Substitutions in a minibinder against a Chloroflexota mRNA interferase

A leucine on one strand of the target, an mRNA interferase from a Chloroflexota bacterium, stands out at this site: three hydrophobic side chains of the starting 89-residue minibinder gather around it.

Target sequence: MPRPSRGEVWLADPPRELQGREQMGSRPVLIVSADEINYGPSGLTVVVPFTTRDRGVALHVPVDPPEGGLSEHSVLLPEQVHAADQARLVKLMGKVSERTLRQIEDRLRIVLSLDAADDDLQ

Starting binder: SDGVEIYVQRTKRGYVLIAAVDRSAGSFAIIILDEKRARAAVLLGYLSERSYEKMLEKLERLLEEMKSPRLRRALREAIEKLREYMASQ

Co-folded model of the target and the binder:
């Protein structure tokens, strides 16, 4: 099974711990970890989930079809960023634009309390 | 594996990544250490208290082995963040 890459959107099963709940259907997630993590030995990746419930929250990042292979207007939830077992990833749906990826990266710097300047990035 | 595994790697941007994995419990943490700023971020999957205690034990051993003062400060920050996350669950 191909490994996920940064910027890809995957349909993901819910975590094993949330088994059997009606709200636990598969959902789209955006891969935000660097490929050094994605292709590394841990078998983990870092994801940000989407929801179709857009409540106009300034932190959220909107994404519209056909971007990412999405079928409905959706928003990324950077406050729900989490580590995920790659085994949860069911199907590659598509990729987001570079603009969307930059937007989510900016939100994640806030959420993760990391201070980064452009000159620290190589 | 029945235990927690720790993976440590340096990225090409100069960050140190620590992945703590307890696959049997479905518990995960990714720790990102920024040596230049002596800061850290912690990203979690599900984290049971038992997995947390095992992970903390291994992270403390890793801290004892680190020589860089900035990495040590960053890892201490990560451990504090992990404790805070557990307290909020």
């Amino acid at each position: 099974m191909p490994r996920p890459s940064r910027g890809e959107v995957w349909l993901a099963d819910p975590p094993r711990e949330l088994q059997g709940r009606e709200q636990m259907g598969s959902r789209p997630v955006l891969i935000v970890s660097a490929d050094e993590i994605n292709y590394g030995p841990s078998g983990l990746t870092v994801v940000v989930p989407f929801t179709t419930r857009d409540r106009g929250v300034a932190l959220h990042v909107p994404v519209d079809p056909p971007e990412g292979g999405l079928s409905e207007h959706s928003v990324l939830l950077p406050e729900q960023v989490h580590a995920a077992d790659q085994a949860r990833l069911v199907k590659l749906m598509g990729k987001v634009s570079e603009r969307t990826l930059r937007q989510i990266e900016d939100r994640l710097r806030i959420v993760l309390s990391l201070d980064a300047a452009d000159d620290d990035l190589q | 594996s029945d235990g927690v595994e720790i993976y440590v790697q340096r990225t090409k941007r100069g960050y140190v990544l620590i992945a703590a994995v307890d696959r049997s419990a479905g518990s995960f943490a990714i720790i990102i250490l920024d040596e230049k700023r002596a800061r850290a971020a912690v990203l979690l999957g599900y984290l049971s208290e038992r997995s947390y205690e095992k992970m903390l034990e291994k992270l403390e051993r890793l801290l004892e082995e680190m020589k860089s003062p900035r990495l040590r400060r960053a890892l201490r920050e990560a451990i504090e963040k992990l404790r805070e996350y557990m307290a909020s669950q």

That leucine is target L44, and its partners are binder V21, F28 and I30. Each step below makes one substitution in the parent, meaning the best design so far. Every structure and every effect on binding described here comes from computation, with nothing measured at the bench.

Step 1. R13→F replaces a binder loop arginine that has no lasting contact with the target. The variant ranks lower than the parent and is dropped. It cannot be placed reliably on the target, and with no steady contact to lose, the interface offers no explanation.

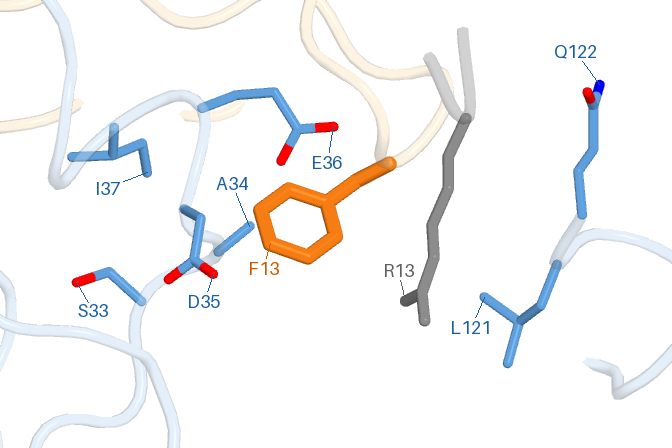
R13→F laid onto the parent's pose, with the old side chain in gray, the new one in orange and target residues, including D35, E36 and I37, in blue. Dashes in these pictures mark polar contacts in a single prediction; the text counts only contacts that most of the models share.

Step 2. Binder R23, also in a loop, hydrogen bonds to the backbone of target S42 and forms a salt bridge with target D85. R23→H is predicted to be damaging. The modelled complex becomes uncertain, but histidine is shorter and mostly uncharged, so it probably cannot maintain both interactions.

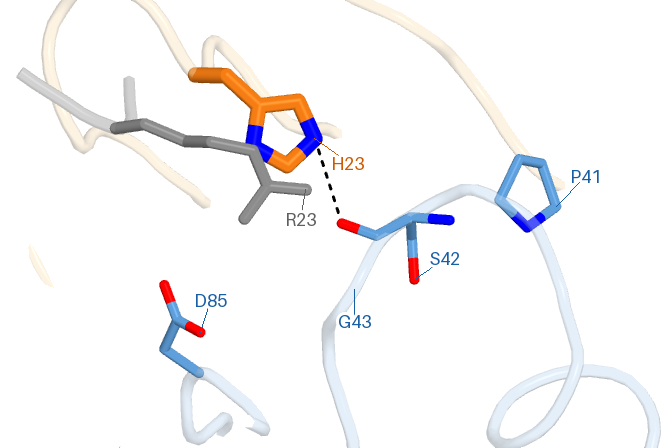
R23→H beside target P41, S42, G43 and D85.

Step 3. Q9→N shortens a side chain on the binder's first strand that hydrogen bonds to the backbone of target E36. This design ranks lower. No dependable binding geometry emerges, though an amide with one less methylene may simply fall short of that backbone.

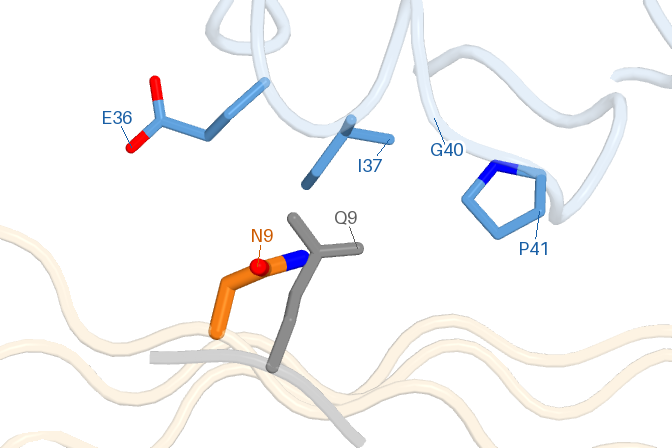
Q9→N with target E36, I37, G40 and P41.

Step 4. On the binder's third strand, I30 rests against target L44 and A83. With I30→T, the design ranks below the parent. Its placement is doubtful, so the reason is an inference: threonine keeps the branched shape but offers less nonpolar surface and brings a hydroxyl to a hydrophobic patch.

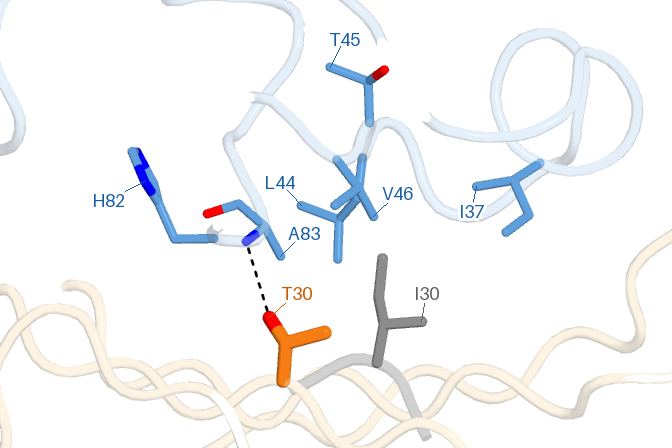
I30→T near target L44, V46, H82 and A83.

Step 5. D34→N removes a negative charge farther along the third strand, where the aspartate makes no consistent target contact. The substitution is predicted to be advantageous, and the variant becomes the parent. N34 only grazes target L114 and D115, so the gain may come from relieving repulsion with the acidic D115.

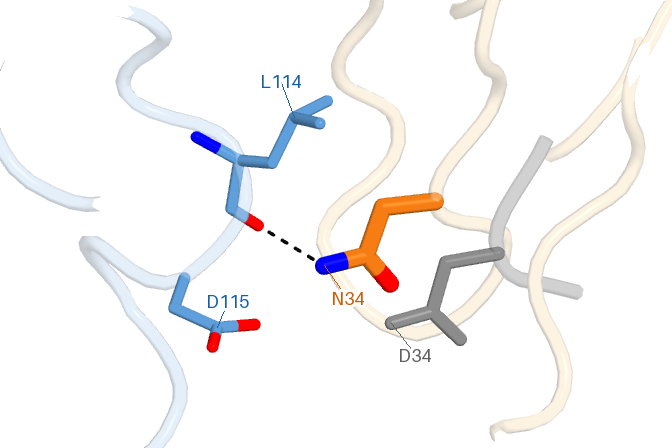
D34→N next to target L114 and D115.

Step 6. I30→N returns to the binder isoleucine that lies on target L44 and A83. The result ranks far lower than the parent. As with threonine, no trustworthy complex is obtained. Both results suggest that this patch needs a hydrophobic partner, and asparagine's polar amide would be especially costly to bury there.

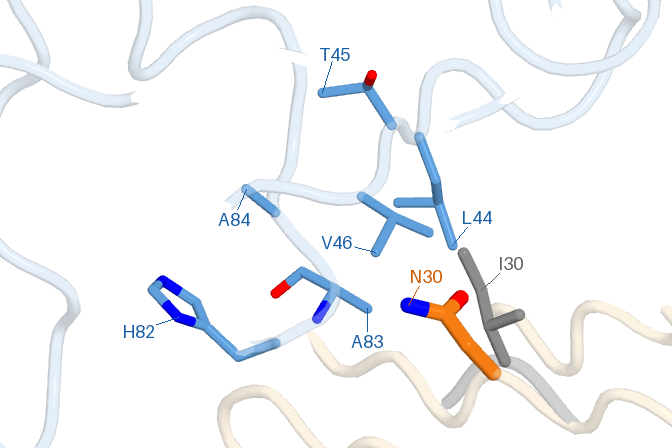
I30→N laid onto the parent's pose, with target L44, V46 and A83.

Step 7. Binder R39, on the fourth strand, brushes target S113 and L114. R39→N is predicted to be tolerated, ranking about level with the parent, which keeps its arginine. Asparagine makes the same faint contacts, so neither length nor positive charge seems to matter much here in this parent.

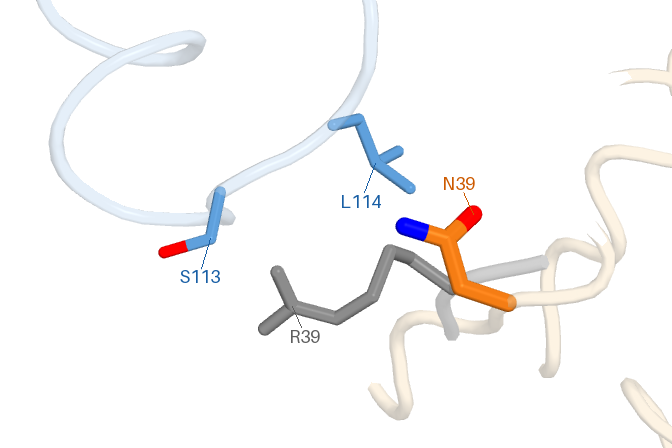
R39→N alongside target S113 and L114.

Step 8. F28→E puts an acid on the third strand in place of a ring that lies against target L44, A83, A84 and D85. The variant ranks far higher and takes over as parent. E28 still contacts L44, A84 and D85, and it adds a hydrogen bond to the D85 backbone. That bond, with packing from glutamate's methylenes, plausibly outweighs the cost of bringing its negative charge close to that of D85.

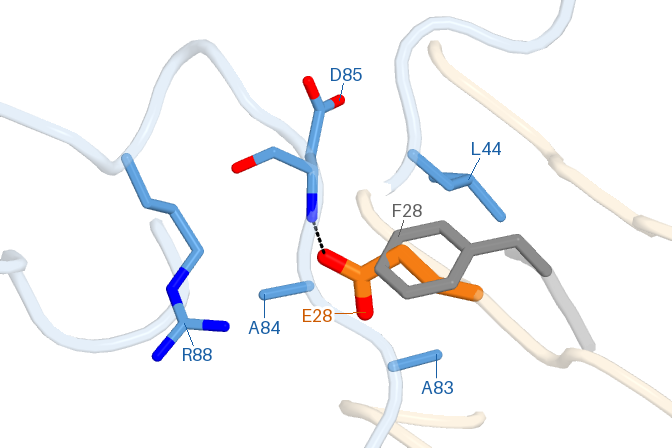
F28→E among target L44, A83, A84, D85 and R88.

Step 9. In a binder loop, R37 leans on target D115. R37→Q is predicted to be damaging, so arginine stays. Glutamine hardly reaches D115, and the likely loss is a long, positively charged side chain next to an acidic stretch of the target.

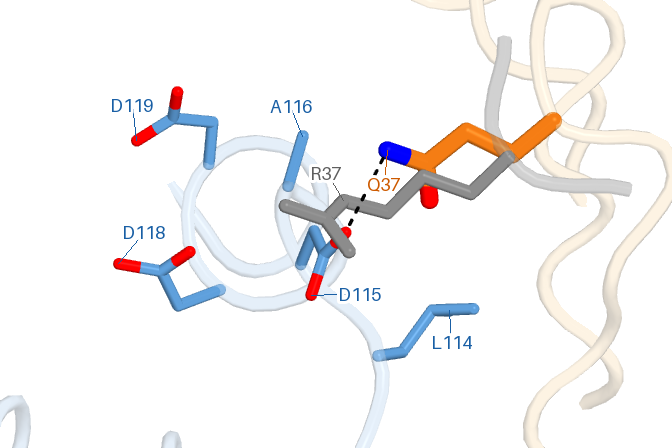
R37→Q with target D115, D118 and D119.

Step 10. L17→Q changes a second-strand leucine that sits against target I37. The design ranks lower. Glutamine still meets I37, which suggests that the chemistry of the contact matters: an amide gives up favorable interactions with water and gets no hydrogen bond back from an isoleucine side chain.

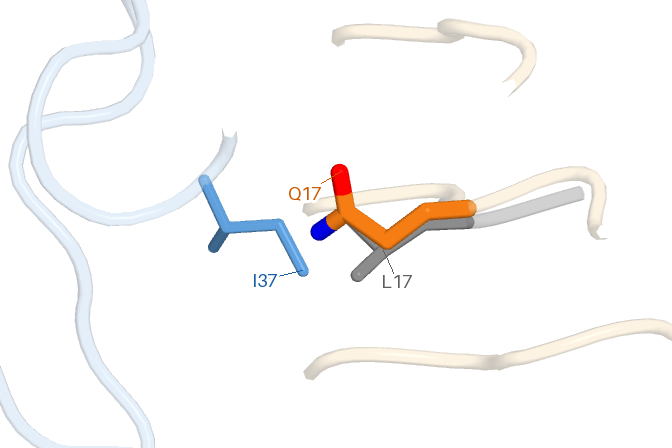
L17→Q beside target I37.

Step 11. Binder A19, on the same strand, makes only glancing contact with target S42 and L44. A19→E ranks below the parent. This is despite E19 touching and hydrogen bonding to S42, and binder E28 gaining contact with target A83. The added contacts do not explain the result, although partly burying a charge near L44 may cost more than they return.

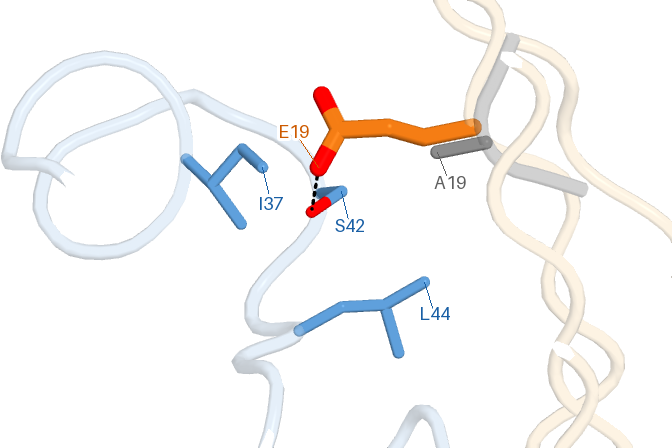
A19→E near target I37, S42 and L44.

Step 12. E28→R reverses the charge of the binder residue that touches target L44, A84 and D85 and bonds to the D85 backbone. It is predicted to be severely damaging. R28 keeps the L44 contact, forms a salt bridge with target E17 and hydrogen bonds to the backbone of target A83. However, it comes close to the positive target R88, the D85 bond is gone, and binder K12 loses a backbone hydrogen bond to target E36. Together these costs probably exceed the gains.

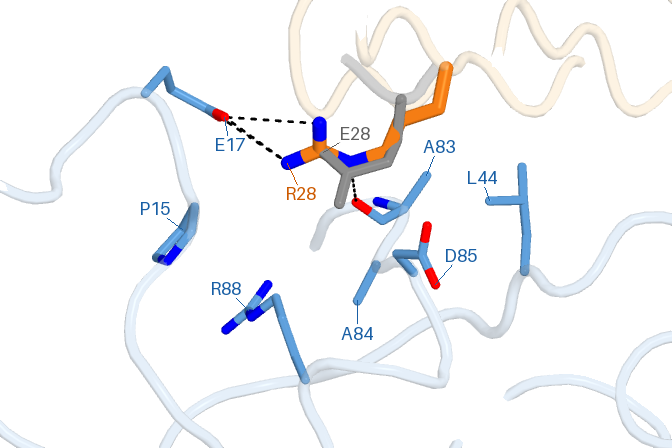
E28→R among target E17, L44, A83, D85 and R88.

Step 13. R37→A cuts the loop arginine that contacts target D115 back to a methyl group. The variant ranks far lower. Its position on the target is unresolved, but the trend fits step 9: glutamine loses the charge and some reach, while alanine loses nearly the whole side chain and fares worse.

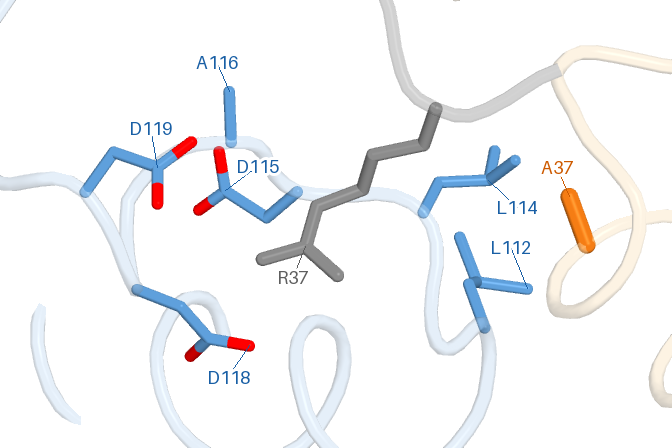
R37→A laid onto the parent's pose, with target L114, D115, D118 and D119.

Step 14. In the current parent, binder N34 hydrogen bonds to the backbone of target L114. N34→L leaves the ranking essentially unchanged and is not carried forward. Leucine nestles against L114 instead, and binder E28 picks up contact with target A83. Packing seems able to stand in for the hydrogen bond, consistent with the idea that step 5 helps mainly by removing a charge.

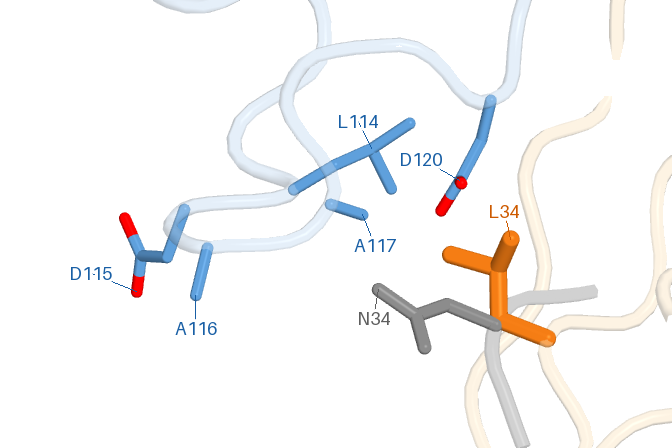
N34→L next to target L114, D115 and A116.

Step 15. A40→P alters a fourth-strand alanine that only skims target L114. The design falls far below the parent in rank. Proline makes no persistent target contact, but so small a loss hardly accounts for the drop. More likely it distorts the strand, since proline lacks a backbone NH and restricts backbone angles.

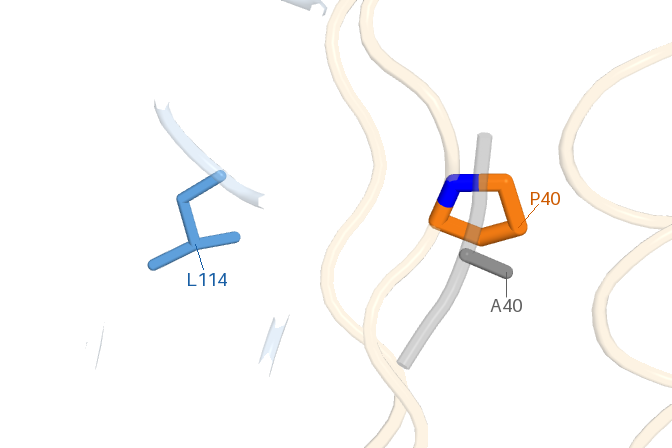
A40→P beside target L114.

Step 16. Binder A29, on the third strand, is in marginal contact with target L44 and A83. A29→M ranks higher and is kept. Methionine touches those residues just as lightly, but its neighbor E28 now rests on A83 and no longer presses against target D85 or holds its charge close to it. The benefit may therefore be indirect, through easing that repulsion.

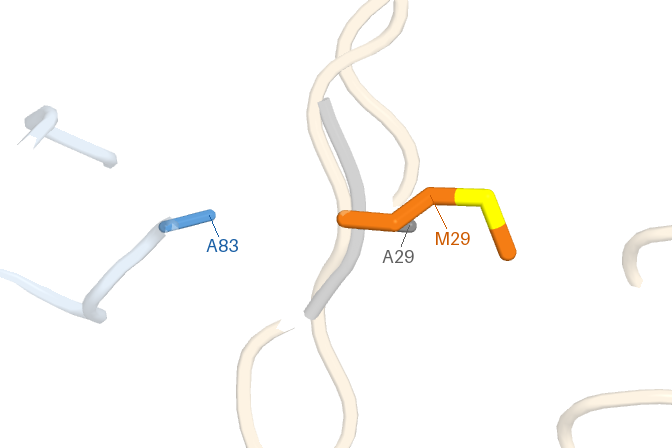
A29→M with target A83.

The best design is the one from step 16. It carries D34→N, F28→E and A29→M, ranks far higher than the start, and has a confidently predicted interface.

Final binder: SDGVEIYVQRTKRGYVLIAAVDRSAGSEMIIILNEKRARAAVLLGYLSERSYEKMLEKLERLLEEMKSPRLRRALREAIEKLREYMASQ

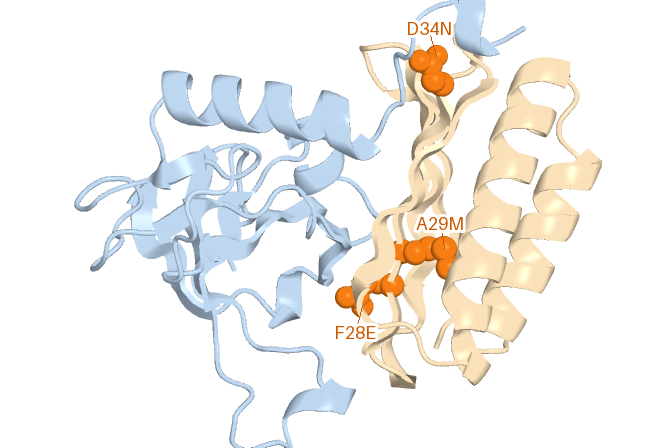
The whole final complex, with the target in pale blue, the binder in pale orange and the side chains changed by F28→E, A29→M and D34→N as orange spheres.

For this target, the predictions favor a sheet that presents nonpolar side chains to the hydrophobic patches. Binder V21 and I30 cover target L44, and binder L17 meets target I37. In the final model, binder Y15, I32 and A41 also gather around target L114, while binder Y7, L43 and Y46 contact target P41, V46 and P15, respectively. Of these binder positions, only 17 and 30 are tested, and both do better with their original hydrophobic residues.

Around that core, the favored polar residues are quite specific. Binder position 23 suits an arginine that reaches both target S42 and D85, and position 37 suits one near the acidic stretch at target D115. Glutamate is the best of the three residues compared at 28, with methionine preferred to alanine at 29. Position 34 favors a neutral side chain, either asparagine or leucine, and 39 accepts arginine or asparagine. Glutamine outranks asparagine at 9, although its hydrogen bond is not among the final contacts.

The predictions argue against polar residues at binder positions 17 and 30, glutamate at 19, arginine at 28, shorter side chains at 23 and 37, phenylalanine at 13, and proline in the strand at 40.